The target, an MPN domain-containing protein from Bacillaceae, or possibly one domain of it: MKNDALNIPLSVYNEMVQHGLEELPYEACGILSGREKQVSTLWKLQNEKRARNSYFVSAQTVSAVLDEINGNGEKPIAIYHTHPTAKAAPSQIDIDCHPHSSIYMIIISYRQKIPVARCFFILEKSFRELLLKIE

The starting design, a 75-residue minibinder: MESPEVRRLQALVDELERLRLHYGNSEVAVWFFSAKNPPDEEADRKMAYFRRKYDEVSVEEEAARRELAAARARQ

The predicted pose of the binder on its target:
């Protein structure tokens, strides 16, 4: 079975996890880009902390990152966000607010000592897990 | 200092504001994917859905803010 994994380099994985650690107790998020199911590049999104415990990213920031991804000949593959205290599973709001099925959702939980990252395919009101393969 | 009713209403307002911002951010994200990728039916449905949810929560938030103000005036 070779069709249900997202591949992420160890260095990118570590940077993603570290980003979430640095932002605690606030949520962090970002975009992973590359080609098909191979991640190459991490794009940290600026957390605007005006809404206390929620993450807000301006339209201009998202547009600029997407333009840069396209300019590098890559495509967005996944959006990640963190759960400082909840488990690594999509909440109902995560599912409802996911922008498009072509983009995977990665959730990193810091509920336990060792952070747990899981990857999901989100379609309408449902989700299924993909293997997050760290290389 | 503030009554249990005021604290409950403030928490409700805070939660509704958080939900409104989430739906607004989600609509923006779909908008950019539509503008940068070929348009598709999923993107159109999601933009309409997020706009509707944003509007629904905004109405609830405004009502909750009015009730909070009234409760504070009674305190």
């Amino acid at each position: 079975m070779k069709n249900d994994a997202l591949n992420i380099p160890l260095s990118v994985y570590n940077e993603m996890v570290q980003h979430g650690l640095e932002e605690l107790p606030y949520e962090a998020c970002g975009i992973l880009s590359g080609r098909e199911k191979q991640v190459s590049t991490l794009w940290k999104l600026q957390n605007e902390k005006r809404a206390r415990n929620s993450y807000f990213v301006s339209a201009q920031t998202v547009s600029a990152v997407l333009d840069e991804i396209n300019g590098n000949g890559e495509k967005p593959i996944a959006i990640y966000h963190t759960h400082p205290t909840a488990k690594a599973a999509p909440s109902q709001i995560d599912i409802d607010c996911h922008p498009h099925s072509s983009i995977y959702m990665i959730i990193i939980s810091y509920r336990q000592k060792i952070p747990v990252a899981r990857c999901f395919f989100i379609l309408e009101k449902s989700f299924r897990e993909l293997l997050l393969k760290i290389e | 200092m503030e009554s249990p009713e005021v604290r409950r209403l403030q928490a409700l307002v805070d939660e509704l504001e958080r939900l409104r911002l989430h739906y607004g951010n989600s609509e923006v994200a779909v908008w950019f994917f539509s503008a940068k990728n070929p348009p598709d039916e999923e993107a159109d449905r999601k933009m309409a859905y997020f706009r509707r949810k944003y509007d629904e929560v905004s109405v609830e938030e405004e009502a909750a803010r009015r009730e909070l103000a009234a409760a504070r005036a009674r305190q």

The site on the target included a largely hydrophobic patch (A59, V62, L66, P76, I103), flanked by the loop around F56 and by the stretch from C97 to S101. The binder laid its first helix across the patch, while its connecting loop and second helix met target P99, H100, S101 and E124. No binding was measured; all structures and outcomes here were computed predictions. Each step was compared with the reference, meaning the best design so far.

The first step made the replacements E42N and Y49D, and the binder was predicted to engage the target far less readily. In the second helix, binder E42 had rested against target H100 and S101, hydrogen bonding to both the side chain and backbone of S101. Y49 had only grazed target D96. The variant could not be placed reliably, and neither replacement could be blamed alone.

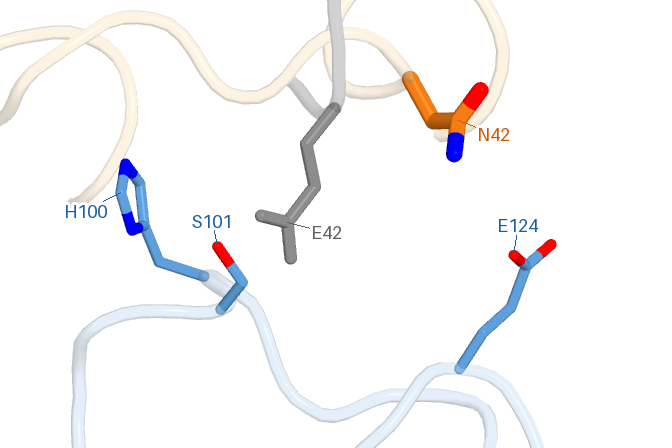
E42N beside target H100, S101 and E124, with the old side chain gray, the new one orange and target residues blue. Throughout, dashed lines are the polar contacts of just the one model drawn; the discussion ignores those that don't recur across predictions.

With D40Y, the binder fell far below the reference in the prediction. D40, in the binder's loop, had hydrogen bonded to target H100, and with tyrosine no dependable arrangement emerged. A compact carboxylate probably suited this histidine better than a bulky ring.

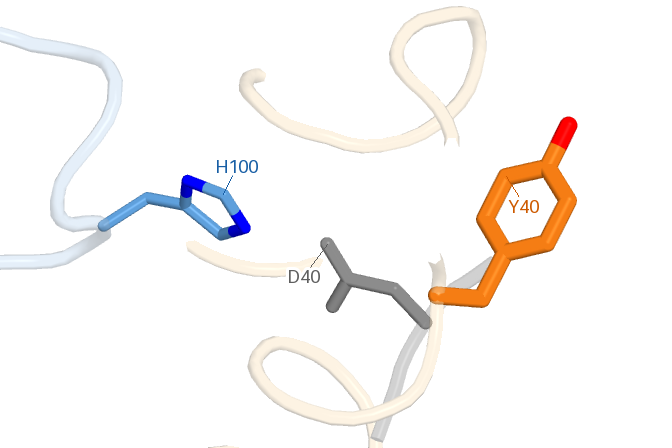
D40Y near target H100.

When the binder carried E42Q alone, the complex was expected to form far less readily. Glutamine keeps nearly the shape of glutamate but trades its charged carboxylate for a neutral amide. That was enough to leave the binder's position uncertain, suggesting that the bonds to target S101 relied on a strong, charged acceptor.

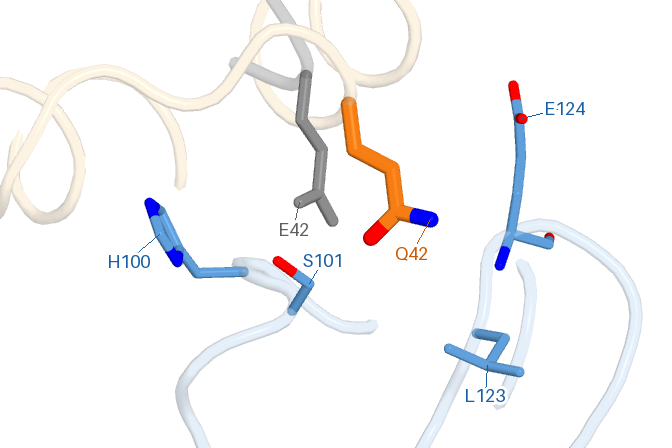
E42Q with target H100, S101, L123 and E124.

The variant combining N25F and E42L was modelled as binding much less tightly than the reference. N25, in the binder's first helix, had hydrogen bonded to the backbone of target Y55 and leaned on F56. Neither new side chain can make conventional hydrogen bonds, and no trustworthy complex resulted. The loss of E42 alone could have accounted for that.

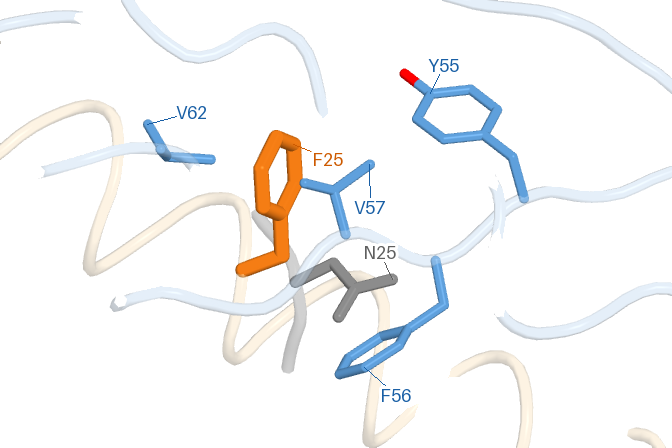
N25F among target Y55, F56, V57 and V62.

The computed effect of R18E on binding was about neutral. In the first helix, binder R18 had only brushed target S54, whereas glutamate hydrogen bonded to it and lay against target K49. Binder H22 took over from N25 in bonding to the target Y55 backbone, and the salt bridge from binder K36 to target D67 disappeared. Gains and losses perhaps cancelled, and the starting design remained the reference.

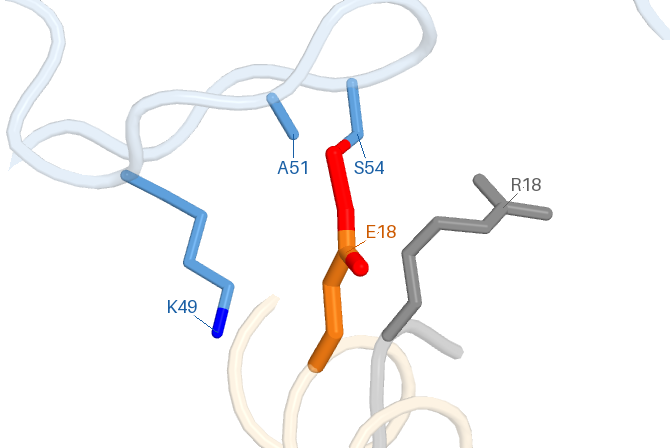
R18E with target K49, A51 and S54.

After Y23W, E42Q and K46I, the binder was predicted to recognize the target far less readily. Binder Y23 had rested on target C97, while K46, in the second helix, had lain along target P99 and H100 and donated a hydrogen bond to the H98 backbone. Isoleucine cannot supply that bond. The placement was unreliable, but E42Q had done as much by itself, so little could be learned about the other replacements.

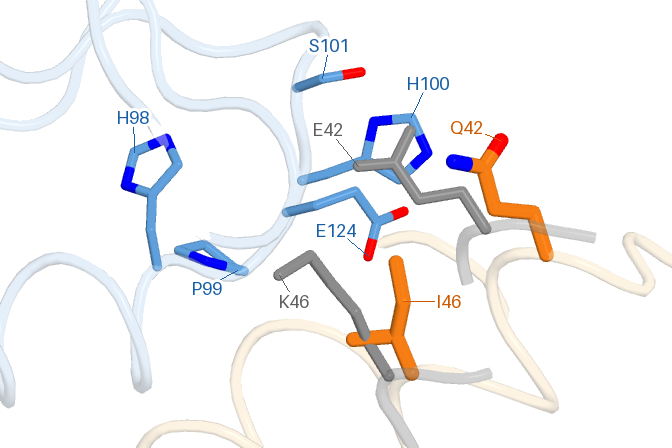
E42Q and K46I laid onto the earlier design's pose, with target H98, P99, H100, S101 and E124.

Assessed alone, E42G greatly underperformed the reference in the model, with no credible docking. Glycine removes the side chain that had reached target H100 and S101, and it also tends to destabilize helices. Either effect could have contributed.

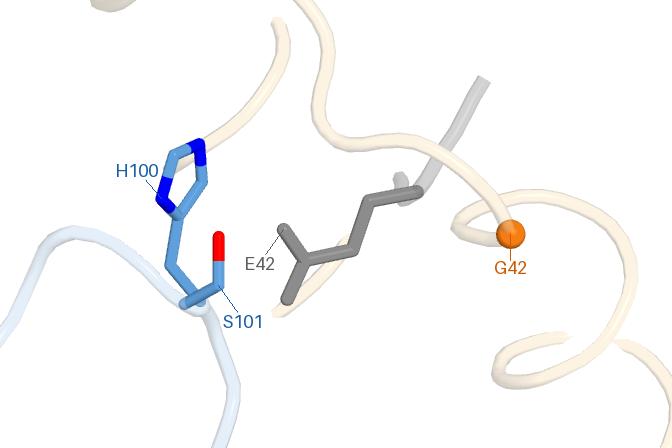
E42G beside target H100 and S101.

With F33N and K46V together, the complex was expected to assemble much less readily. Binder F33, in the first helix, had nestled among target L66, P76, P99 and I103, a greasy setting for a small polar amide. Valine, meanwhile, could not reproduce the bond from binder K46 to the target H98 backbone. Both were plausible reasons why no convincing complex appeared.

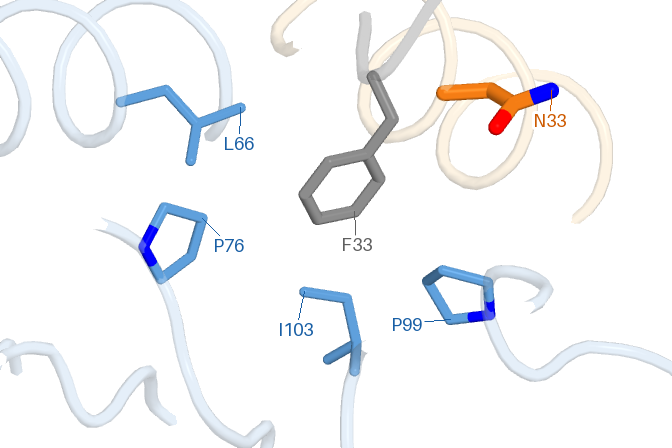
F33N among target L66, P76, P99 and I103.

The variant bearing F33M, K36R and E42I was predicted to hold the target less tightly than the reference. Methionine kept binder position 33 hydrophobic, and arginine kept the positive charge that had paired with target D67, but isoleucine could not hydrogen bond to target S101. The binder's placement was too doubtful to show what the milder replacements did.

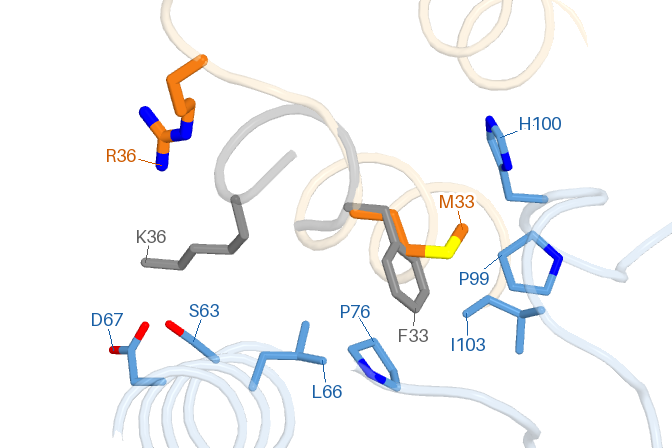
F33M and K36R laid onto the earlier design's pose, with target S63, L66, D67, P76, P99, H100 and I103.

The modelled effect of A29V on binding was favorable. Alanine, in the binder's first helix, had touched only target P99, while valine also reached A59 and V62, probably filling the hydrophobic space more fully. The binder shifted: its N25 left the target Y55 backbone to bond with those of V57 and A59, and its L19 and Y23 came away from target I93 and C97. This variant became the reference.

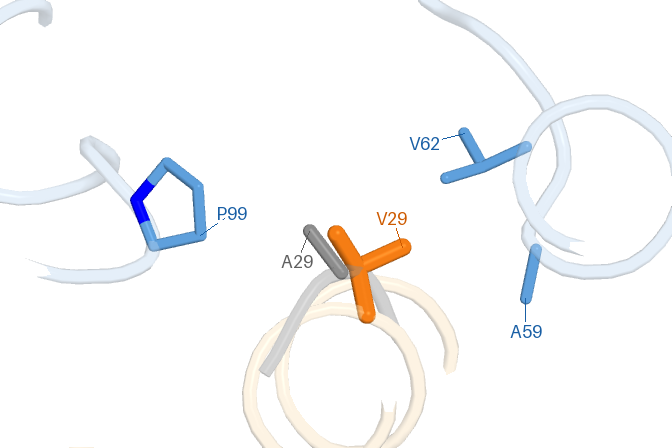
A29V between target A59, V62 and P99.

Given F32Y and N37Y, the binder was predicted to bind less readily. Binder F32, in the first helix, had covered target A59, S63 and L66, and tyrosine lost L66. In the binder's loop, N37 had lacked a steady partner, whereas Y37 bonded to the target P76 backbone and lay against H100, S102 and I103. However, binder E42 lost its hold on target H100 and the S101 backbone. The new contacts may have come at the expense of more valuable ones, and both replacements were dropped.

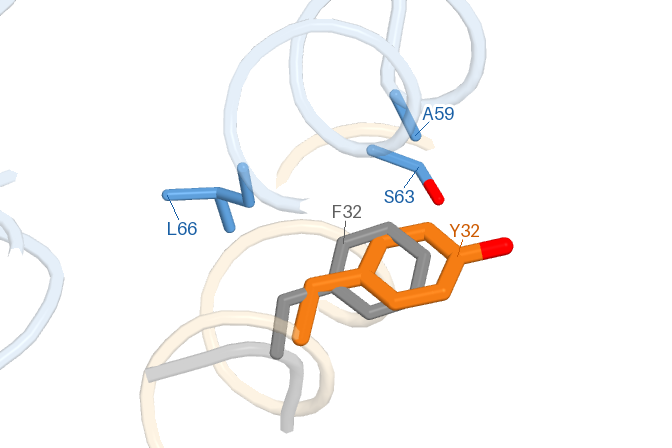
F32Y with target A59, S63 and L66.

The combination of H22S, F33L and N37Y outperformed the reference in the prediction. In the first helix, binder S22 settled against target C97, which histidine had hardly reached. L33 touched only target H100, giving up the broad hydrophobic contacts of phenylalanine, and Y37 now rested on target K75. The binder moved again, pairing its E17 with target K49, setting L21 on F56 and returning Y23 to C97. Smaller side chains may have permitted a better overall seating, although no replacement could be credited individually. All three were carried forward.

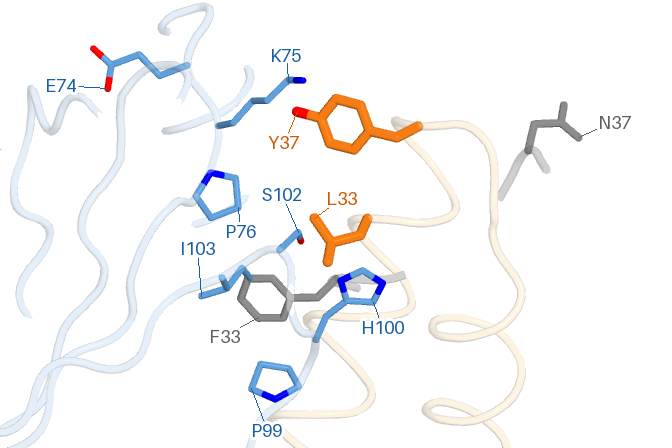
F33L and N37Y with target E74, K75, P76, P99, H100, S102 and I103.

Once the binder underwent F50H, the complex was expected to form less readily. F50, in the second helix, had covered target C97 and P99. Histidine kept C97 and added a hydrogen bond to the target H98 backbone, but lost P99. The polar bond apparently did not repay the loss of an aromatic face against proline.

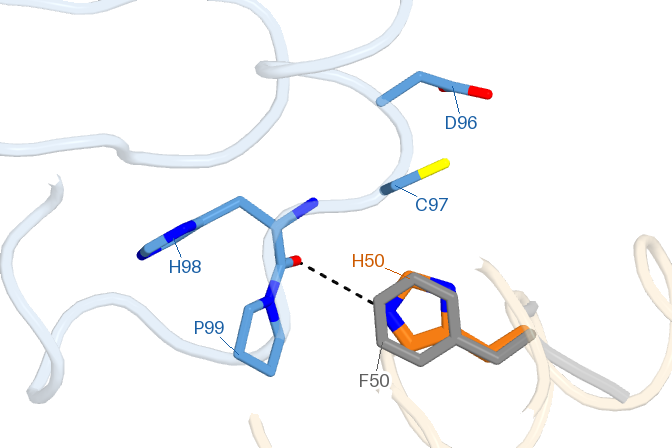
F50H with target D96, C97, H98 and P99.

The variant with R18K and L21H was computed to bind more tightly than the reference. Both positions lay in the binder's first helix. R18 had no lasting partner in this arrangement, whereas lysine formed a salt bridge with target E27, and H21 lay on target F56 as leucine had. The new charge pair was a plausible explanation, though it was not tested separately. This variant became the reference.

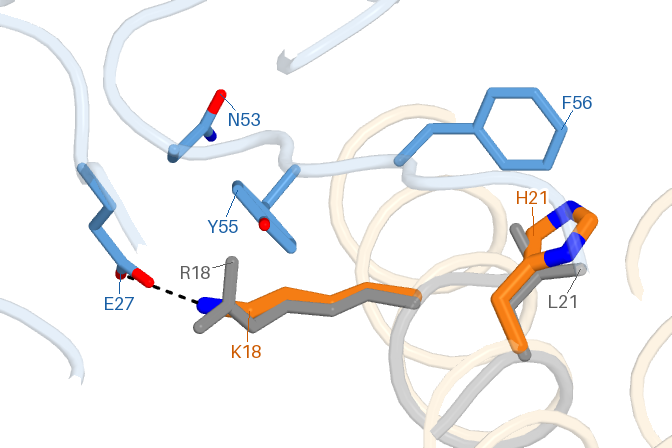
R18K and L21H with target E27, N53, Y55 and F56.

The predicted effect of V28D, V29L and F32H, all in the first helix, was unfavorable. Binder V28 had contacted target A59, V62 and S63, but aspartate kept only A59. L29 reached beyond target P99 to L66 and I79, while H32 kept L66 and exchanged N70 and P76 for S63. Binder N25 also lost its bond to the target A59 backbone. Polar groups probably suited this hydrophobic patch poorly, though the larger leucine may also have disturbed the fit.

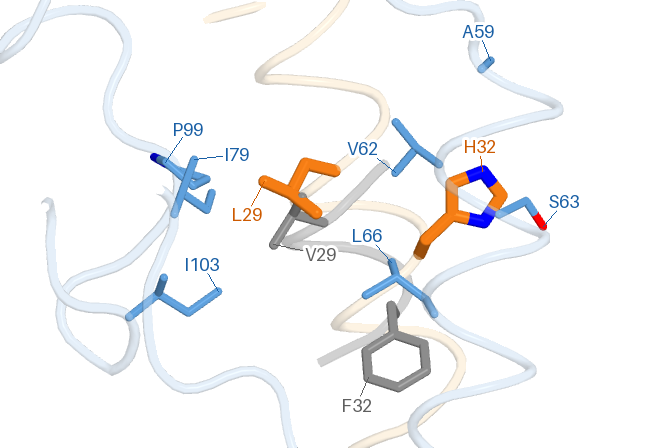
F32H and V29L with target A59, V62, S63, L66, I79, P99 and I103.

With S26T, the binder was modelled as engaging the target less readily. Like serine, threonine at this first-helix position bonded to the target C97 backbone and touched P99. Only the contact between binder S22 and target C97 was lost. The extra methyl group may have crowded a close fit, but the contacts did not clearly explain the result.

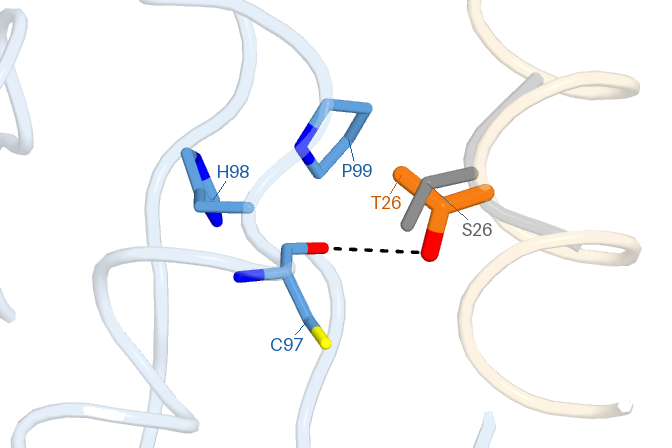
S26T beside target C97, H98 and P99.

E42R underperformed the reference in the calculation. Arginine abandoned target H100 and S101 for a salt bridge with E124, which binder R45 then lost. Binder K46 also lost its bond to the target H98 backbone. The new bridge thus seemed merely to displace an existing one while sacrificing hydrogen bonds.

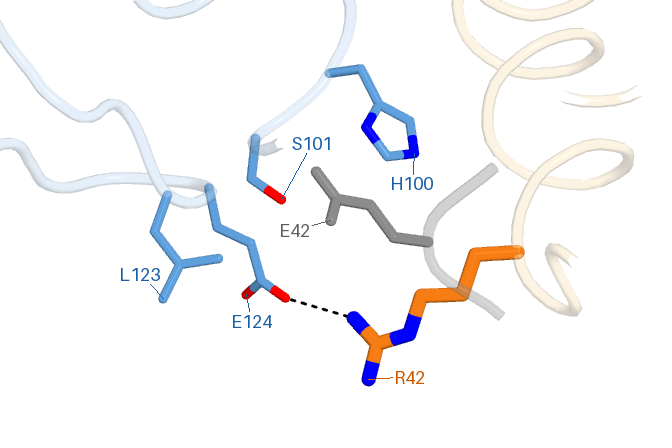
E42R with target H100, S101, L123 and E124.

When N25W, V30M and F50L were introduced, the complex was expected to form far less readily. Binder W25 reached target I31, L45, V62 and I79, but forfeited the asparagine's bonds to the V57 and A59 backbones. M30 added target H100 to the valine's contact with P99, while L50 lost P99 and only skimmed D96 and C97. The added bulk apparently did not compensate, though the individual effects remained unresolved.

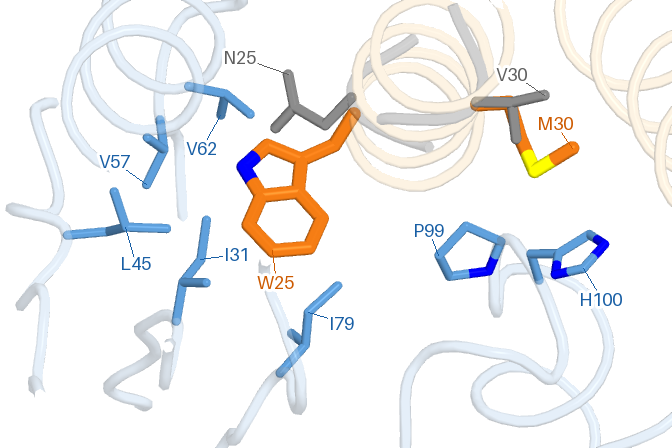
N25W and V30M with target I31, L45, V57, V62, I79, P99 and H100.

The E42S variant was predicted to bind much less tightly than the reference, and its position could not be established. Serine can hydrogen bond, but it lacks both the charge and the reach with which glutamate had engaged target H100 and S101.

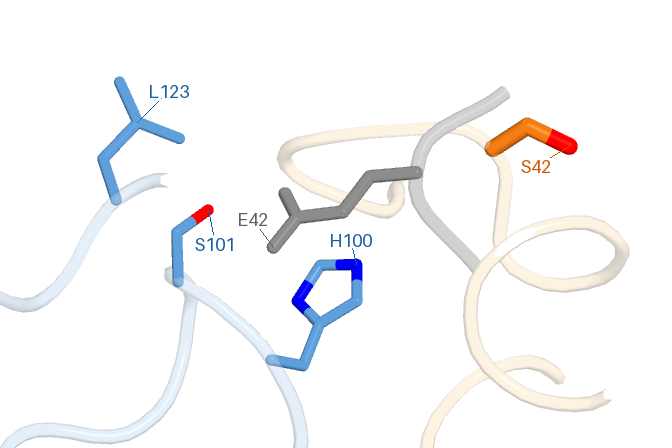
E42S laid onto the earlier design's pose, with target H100, S101 and L123.

The best design overall carried R18K, L21H, H22S, A29V, F33L and N37Y. It was predicted to bind far better than the starting design, with a confidently modelled interface.

Its sequence: MESPEVRRLQALVDELEKLRHSYGNSEVVVWFLSAKYPPDEEADRKMAYFRRKYDEVSVEEEAARRELAAARARQ

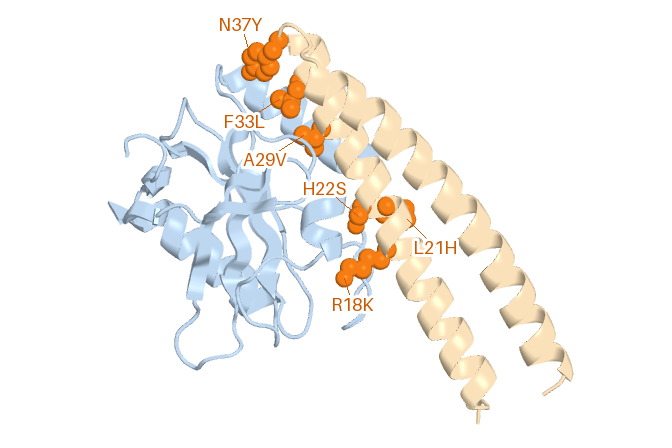
The whole final complex, with the target pale blue, the binder pale orange and side chains differing from the start as orange spheres.

The predictions favored, above all, a binder that met target H100 and S101 with acidic side chains: aspartate at position 40 and glutamate at 42. Every variant lacking either fared worse, even with glutamine at 42. Nearby, the preferred design kept R45 paired with target E124, K46 bonded to the H98 backbone, and phenylalanine at 50 over C97 and P99.

Along the first helix, the models favored asparagine at 25 and serine at 26 for bonds to the target backbone, with hydrophobic V28, V29, V30 and F32 against the surface running from target A59 and L66 to P99. Valine at 29 was the only gain traced to a single replacement. K18 opposite target E27, H21, S22, L33 and Y37 were supported only in combination. The predictions argued against removing the acidic anchors, enlarging S26 or making position 50 polar, and, less directly, against bulk at 25 or polar groups on the hydrophobic patch. New contacts seldom paid when they displaced established hydrogen bonds.